The binder covers a surface of the target formed by several β-strands, their flanking loops and a short helical stretch, with aromatic, aliphatic and charged side chains lying close together. The target is a surface-adhesin protein E-like domain-containing protein from a Betaproteobacteria bacterium, and the binder is a 72-residue minibinder.

Target sequence: MTAGRFQTGVRCWSRLWLFVIGFGFHSAVLAEWSYFSNLDGDTVLIDRSTLVQNKNRNSTIWMLTNYGSPTAQDVLSVAKWVEFDCDRSRYRYRAVYGYEGQMQTGAKLINMTKYTDWDIVKYGTVLKNVQLIACLRGPLLR

Starting binder: MKKFKHGGLTIWAKRDGNEVELFIHPDDKKRKSALIFVFLNDNGNVSSFSSSNDGYSEDEVKEIIEKFKELQ

Folding the sequences together gives this model.
């Protein structure tokens, strides 16, 4: 028999707090993947809500590729955090995450967080089209 | 995207700038399939790579890239 007189068990209620606060903050920053292009059976999406245009004229945005062909068996989606040097038309990845399932589902099998070297954005690529969006000045969709 | 064989592997490779994506399918079922991102320097040599598993060495990745470049 333990002392049942201790009824300041509101400690359990503080954990209910975590549900409300956690959902409010993290759920409010939802990935809003929108279709961007289709290349060789793969679907490329971007999350325009993650676009950041810095004063130094670098921009960052998240891209997602959903692989739709049978060549992709172990990793079915890849999210890339791309940074553009808009003045020099260069890009690098700040992160590359590969997932078992499409739309970032399942286990994360690729977790590259070391920044890649800068590389030139080449014409005729999906990445060039993303650059045009990410490096536009002013309102969204300029 | 190019399909080719090398060293008992069936490989699908896609290049975009200095980024090469390798989808590796080994003939030996004891080996794991992999997706490998390979980043090339301006000389076309491997600068770094990131793989979905640790079943493929840097030397193997470099050999695959050299084979891929021969097919370009």

All structures and effects on binding described here are computed predictions, not measurements. Each candidate is made from, and compared with, the baseline, meaning the best design up to that point.

## Candidate 1

Following F23A and F37T, the binder is predicted to bind much less tightly. In the baseline, F23 on strand 3 rests against target Y67, T71 and A72, while F37 on strand 4 covers target V78, K80, V96 and I110. The candidate has no reliable pose, plausibly because two large nonpolar side chains shrink at once.

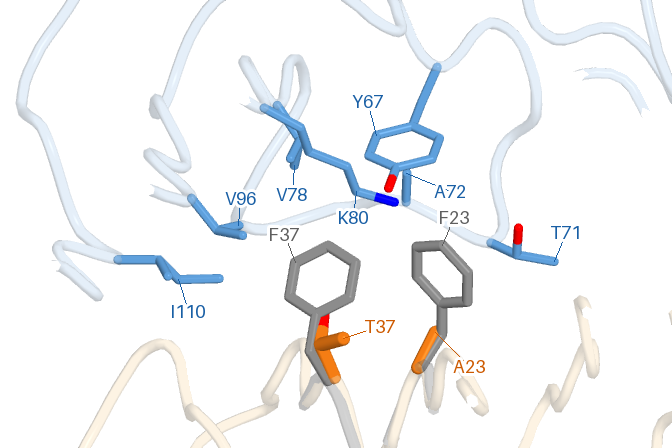
F37T and F23A on the baseline pose near target Y67, T71, V78 and V96, with old side chains gray, new ones orange and target residues blue. In every panel, a dashed line is a polar contact in that particular model; the text counts only contacts that most of the models share.

## Candidate 2

Against the target, the M1W/E19K form is predicted to perform far worse than the baseline. Terminal M1 only grazes target T71, but E19 on strand 3 forms a salt bridge with target K80 and a hydrogen bond to target Y93. No dependable pose emerges. Placing a positive charge beside K80 is the likelier cause.

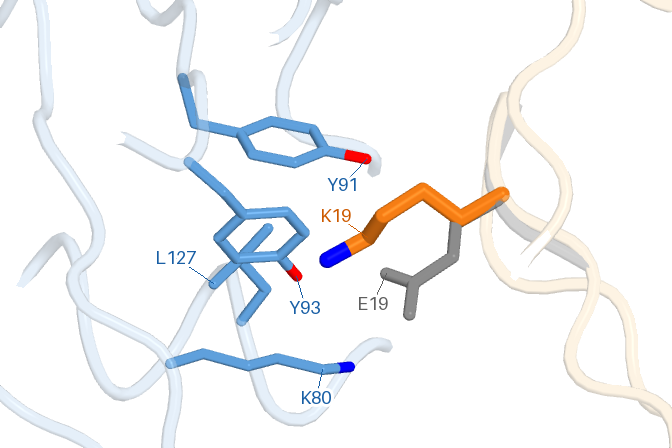
E19K on the baseline pose, with target K80, Y91 and Y93.

## Candidate 3

The computed verdict on N18Y with F23G is greatly reduced binding. Loop residue N18 hydrogen-bonds to target D119 through both side chain and backbone. Tyrosine replaces its compact amide with a bulky ring, and glycine leaves no side chain against target Y67. Either could explain why the binder cannot be placed with confidence.

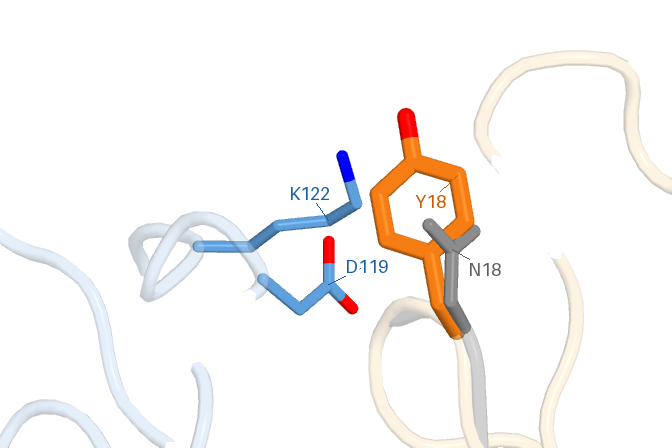
N18Y on the baseline pose, with target D119 and K122.

## Candidate 4

M1L with F37N likely makes the binder much looser than the baseline. It adopts a different pose, in which L1 lies against target Y67 and V75 and makes backbone hydrogen bonds to target Q73 and V75. Polar N37 merely brushes target Y91. The new terminal contacts apparently cannot replace the nonpolar packing of F37.

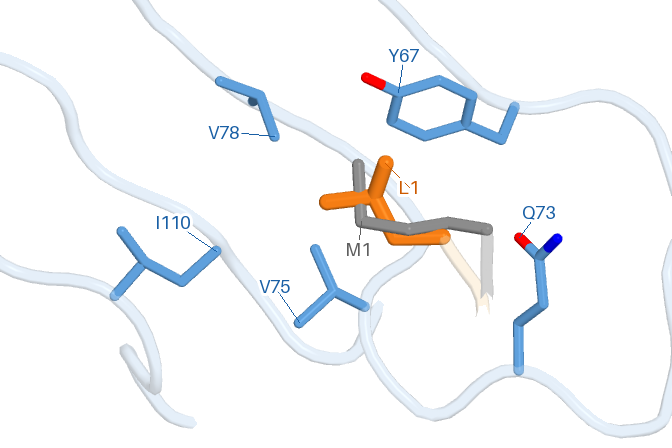
M1L, with the old binder laid onto the new pose, near target Y67, Q73 and V75.

## Candidate 5

Against the baseline, K14Y with E19Q and A34V likely loses on binding. On strand 2, Y14 trades a salt bridge with target D42 for packing on target L39. Q19 keeps the hydrogen bond to target Y93 but cannot pair charges with target K80, and V34 makes no lasting contact. The pose shifts, drawing F23 off target T71 and A72. Losing two ion pairs may account for the decline.

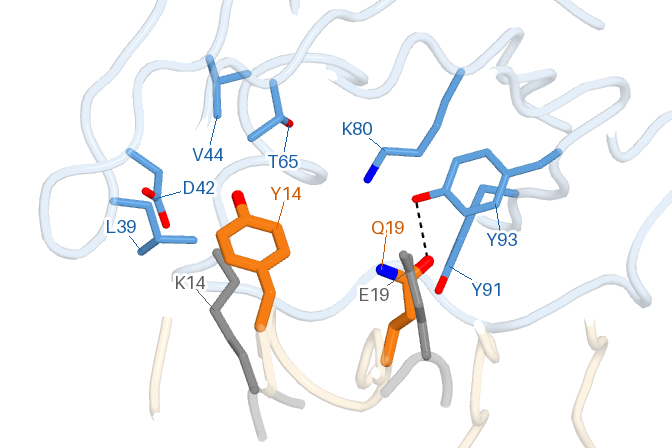
E19Q and K14Y, with target L39, D42, K80 and Y93.

## Candidate 6

With F23L and S52V, the binder is expected to hold the target much less tightly. Leucine offers target Y67, T71 and A72 a smaller nonpolar surface, while valine puts a branched side chain in the loop where S52 meets target I110. The pose becomes uncertain, and the two effects cannot be separated.

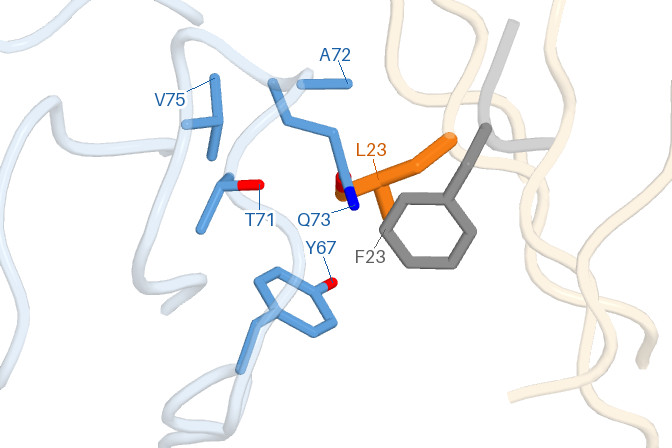
F23L, with target Y67, T71 and A72.

## Candidate 7

The G44N/S50A form is predicted to perform better than the baseline. Loop position 44 has no steady target contact before or after. On strand 5, A50 packs on target M112 as serine did, and a methyl group may suit that nonpolar neighbor better. E19 gains a hydrogen bond to target Y91, while E21 gains packing on target Y67 but loses its salt bridge with target K80. These mixed changes do not clearly explain the gain. Both mutations are carried forward.

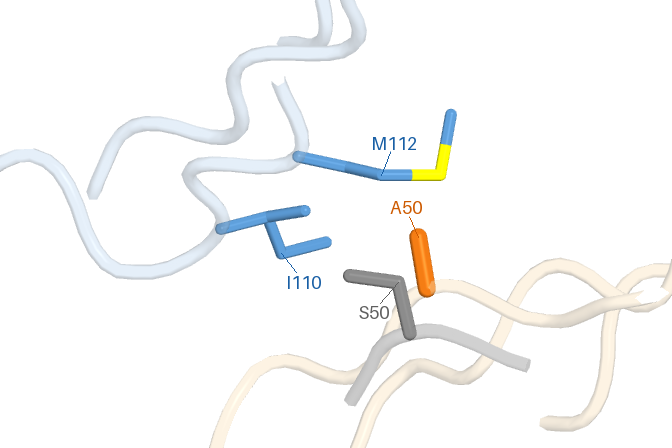
S50A, with target I110 and M112.

## Candidate 8

For E19V with L35W, the predicted verdict is sharply reduced binding. Valine can make none of E19's polar bonds to target K80, Y91 and Y93. On strand 4, tryptophan may be too large for the space L35 fills among target Y67, V75 and I110. No convincing pose is found.

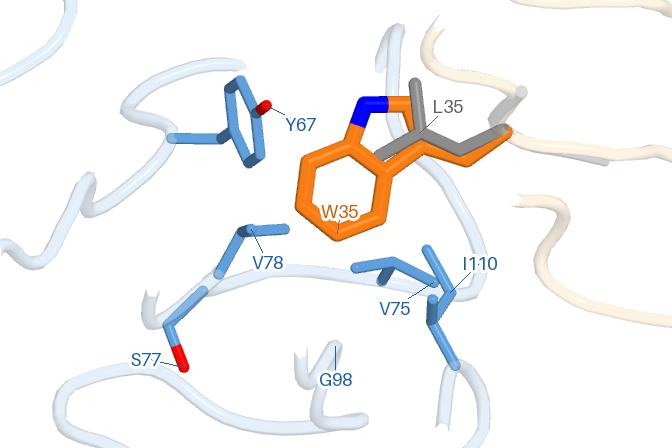
L35W on the baseline pose, with target Y67, V75 and I110.

## Candidate 9

F23L with F39W likely makes the binder tighter than the baseline. On strand 4, W39 keeps the packing on target Y93 and T116, exchanges target M112 for D119, and hydrogen-bonds to target Y91, which phenylalanine's ring cannot do. L23 retains only target Y67. The pose shifts: M1 reaches target D40 and Y67, and E19 loses its salt bridge. Both mutations are kept. Leucine is therefore tolerated at 23 in this setting, which casts some suspicion on S52V in candidate 6.

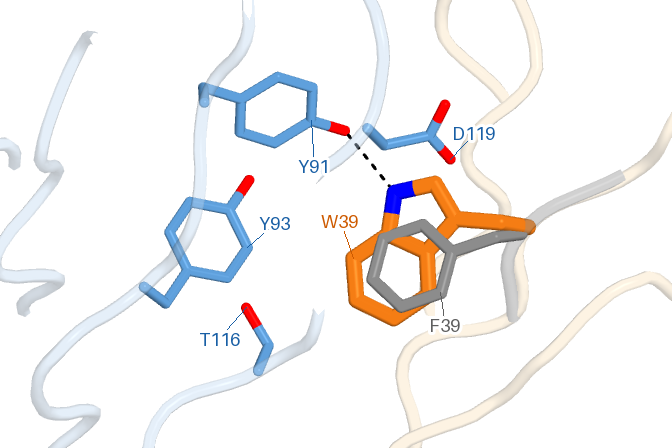
F39W, with the old binder laid onto the new pose, near target Y91, Y93, T116 and D119.

## Candidate 10

Against the baseline, I11V with H25E likely loses heavily on binding. Position 11 on strand 2 has no steady target contact in either form. On strand 3, H25 packs on target A72, which E25 scarcely reaches. The pose moves, restoring E19's salt bridge but undoing M1's contacts and W12's packing on target A72. A carboxylate may be a poor partner for this uncharged stretch of loop.

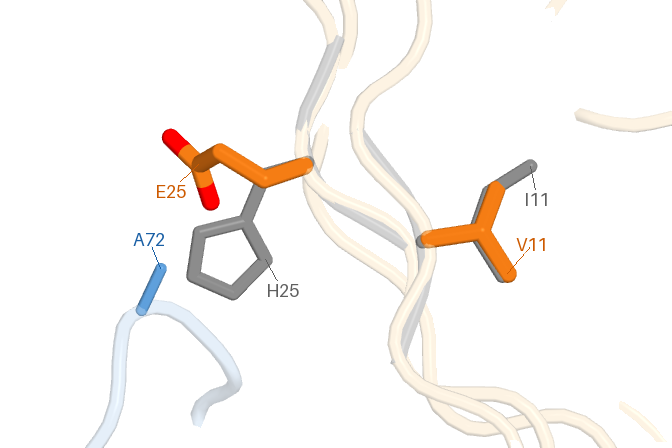
H25E and I11V, with the old binder laid onto the new pose, near target A72.

## Candidate 11

Following D16V and S52P, the binder is predicted to bind far less tightly. D16 on strand 2 lies against target L39, T125 and V126 and hydrogen-bonds to the V126 backbone, a bond valine cannot supply. Proline may also distort the loop where S52 now touches target M112. The binder's placement is unresolved.

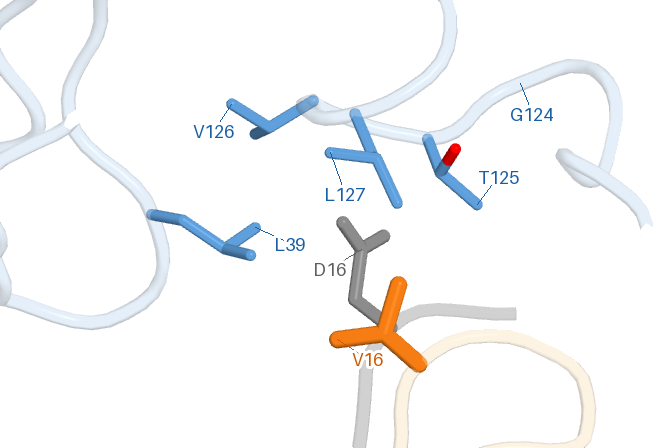
D16V, with target L39, T125 and V126.

## Candidate 12

The E21Q/F37H/S48I form is expected to perform far worse than the baseline. E21 on strand 3 hydrogen-bonds to target Y67 and again pairs with target K80, an ion pair that glutamine forfeits. Histidine brings a polar ring to F37's site among target K80, Y93, V96 and M112. S48 hardly touches target D117. Without a trustworthy pose, no single mutation can be blamed.

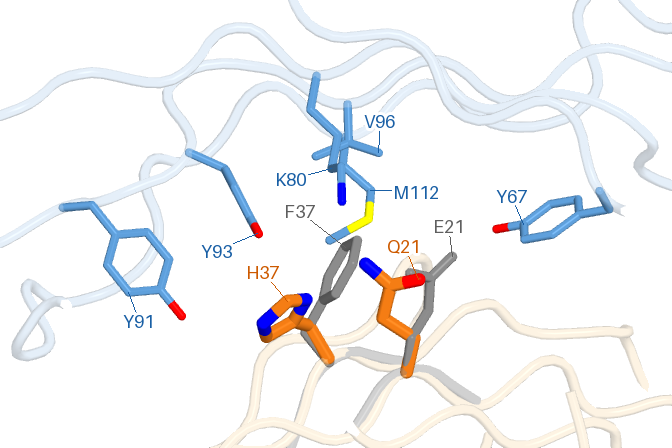
F37H and E21Q on the baseline pose, with target Y67, K80, Y93 and V96.

## Candidate 13

The modelled verdict on K3E with D16W and W39Y is much weaker binding, with no well-defined pose. K3 on strand 1 has no steady target contact. Tryptophan replaces the small hydrogen-bond acceptor facing the target V126 backbone, and tyrosine alters the ring and donor geometry beside target Y91. These two interface changes are the more probable causes.

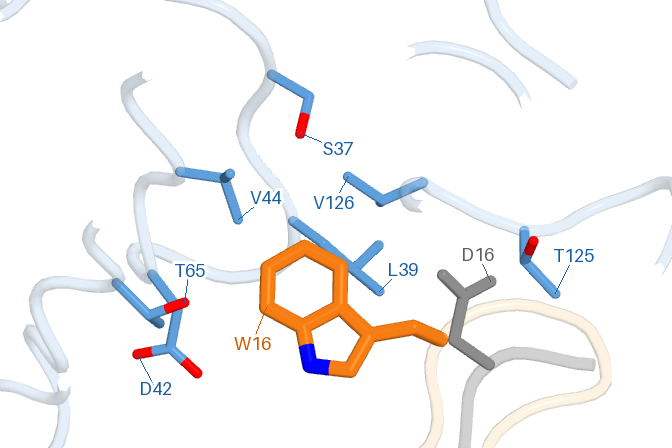
D16W, with target L39, T125 and V126.

## Candidate 14

F37E with A50W likely leaves the binder far looser than the baseline. E37 and E19 both gain salt bridges with target K80. W50 spreads over target Y93, A95, V96, M112, K114 and T116, where alanine touched only T116. Position 37 loses its nonpolar packing, however, and the cost of partly burying a charge may outweigh the added contacts.

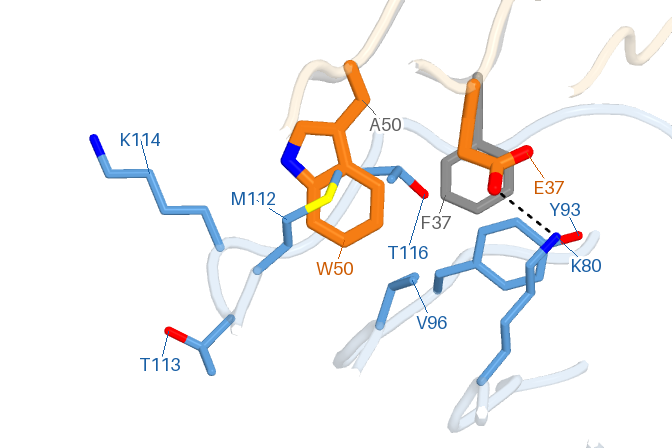
A50W and F37E, with target K80, Y93, V96 and M112.

## Candidate 15

Against the baseline, D16Y with F37N likely loses by a wide margin on binding. Tyrosine may crowd the site D16 occupies beside target T125 and V126, while asparagine offers an amide to the nonpolar target V96 and M112. The complex has no credible arrangement.

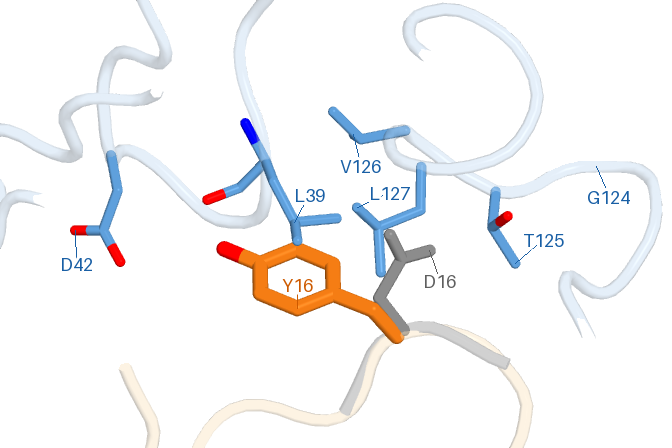
D16Y on the baseline pose, with target L39, T125 and V126.

## Candidate 16

After M1V and F37N, the binder is expected to bind much less tightly, and its pose is undetermined. M1 packs on target Y67 and makes a backbone hydrogen bond with target D40, which valine could in principle keep. F37N has now accompanied large losses with three different partners, suggesting that a small polar residue suits this site poorly.

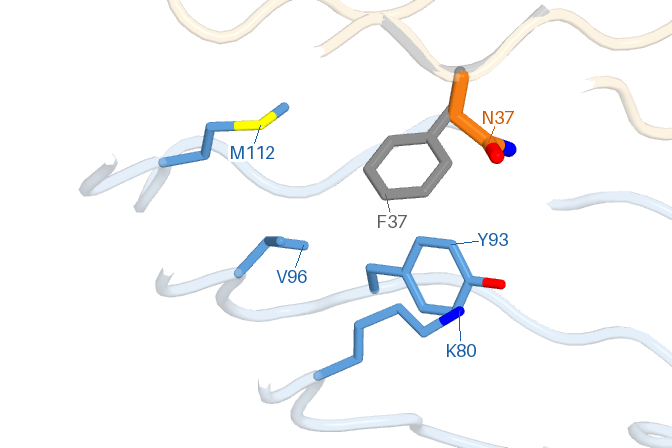
F37N on the baseline pose, with target K80, Y93, V96 and M112.

## Candidate 17

The F37K/S52A form is predicted to perform far below the baseline. Lysine brings a positive charge beside target K80 and into the largely nonpolar site F37 fills. Alanine removes only a hydroxyl near target M112. No reliable pose results, with F37K the chemically more disruptive change.

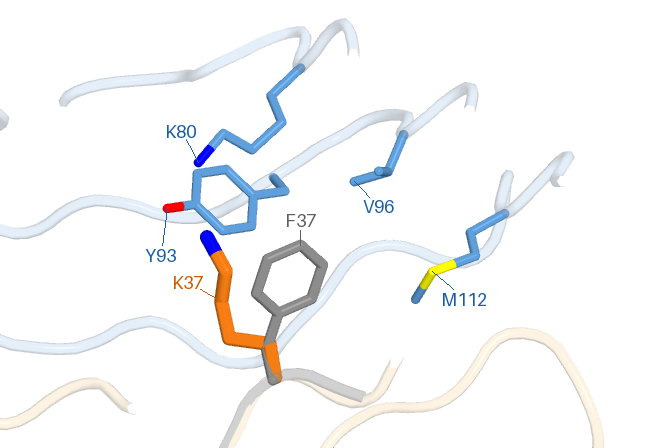
F37K on the baseline pose, with target K80, Y93, V96 and M112.

## Candidate 18

The computed verdict on N18E with F37A is strongly reduced binding. N18 hydrogen-bonds to target D119 and rests on target K122; glutamate could attract the lysine but would repel the aspartate. Alanine is nonpolar but probably too short to reach target Y93. The binder again finds no definite position.

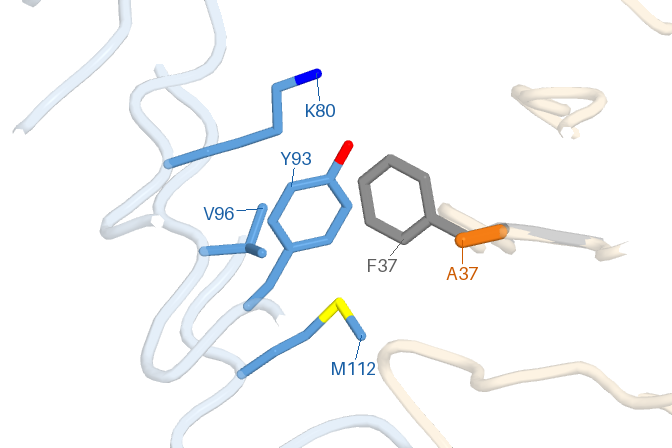
F37A on the baseline pose, with target K80, Y93, V96 and M112.

## Candidate 19

F37L with N45E and N53D likely makes the binder tighter than the baseline. L37 keeps the packing on target Y93 but gives up target K80, V96 and M112, and E19 regains its salt bridge with K80. Leucine may preserve enough nonpolar bulk while leaving that lysine freer to pair. Loop positions 45 and 53 have no steady target contacts, although their added negative charge could contribute. All three mutations are retained, and none can be credited alone.

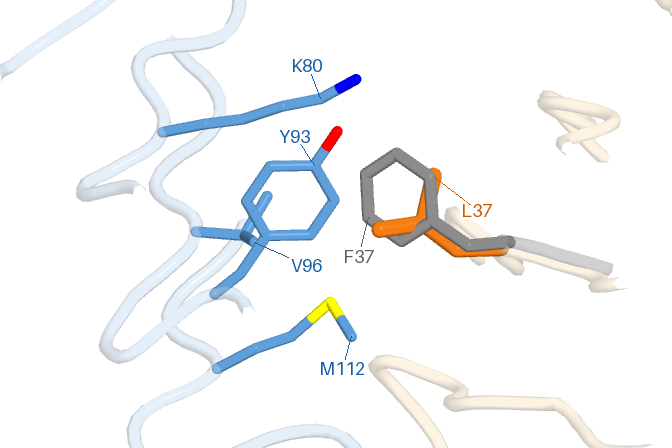
F37L, with target K80, Y93, V96 and M112.

## The resulting design

Candidate 19 is the best design overall and is predicted to bind far better than the starting binder, with a confidently modelled interface. It carries F23L, F37L, F39W, G44N, N45E, S50A and N53D.

Final sequence: MKKFKHGGLTIWAKRDGNEVELLIHPDDKKRKSALILVWLNDNNEVSSFASSDDGYSEDEVKEIIEKFKELQ

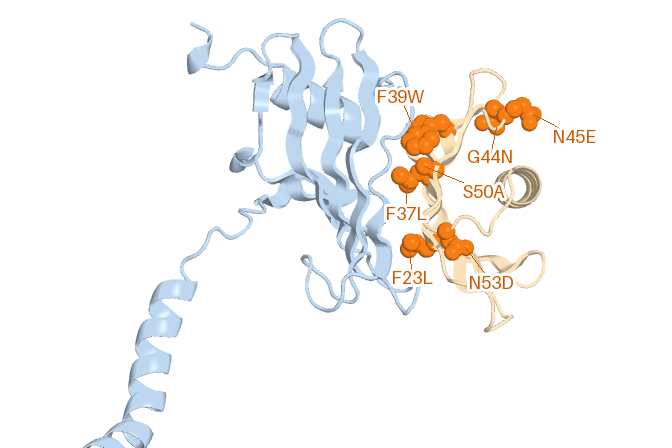
The final complex, with the target pale blue, the binder pale orange and side chains that differ from the start as orange spheres.

The predictions favor a nonpolar center on binder strands 3 and 4: L23 against target Y67, L35 against target V78 and I110, and L37 and W39 against target Y93, with the tryptophan also hydrogen-bonding to target Y91. Position 37 has the most evidence. Leucine or phenylalanine serves there, whereas every candidate with a small, polar or charged replacement is predicted to bind far worse.

Around this center, the predictions favor matched polar partners: binder E19 and E21 for target K80 and the nearby tyrosines, binder K14 for target D42, binder D16 for the target V126 backbone, and binder N18 for target D119. At the edges, binder W12 covers target T71 and A72, and binder S52 touches target I110 and M112.

The changes to avoid appear to be loss of the acid at 19, hydrophobic or bulky residues at 16, alanine or glycine at 23, and replacement of S52. Because every candidate combines mutations, these preferences are inferences from patterns rather than isolated effects.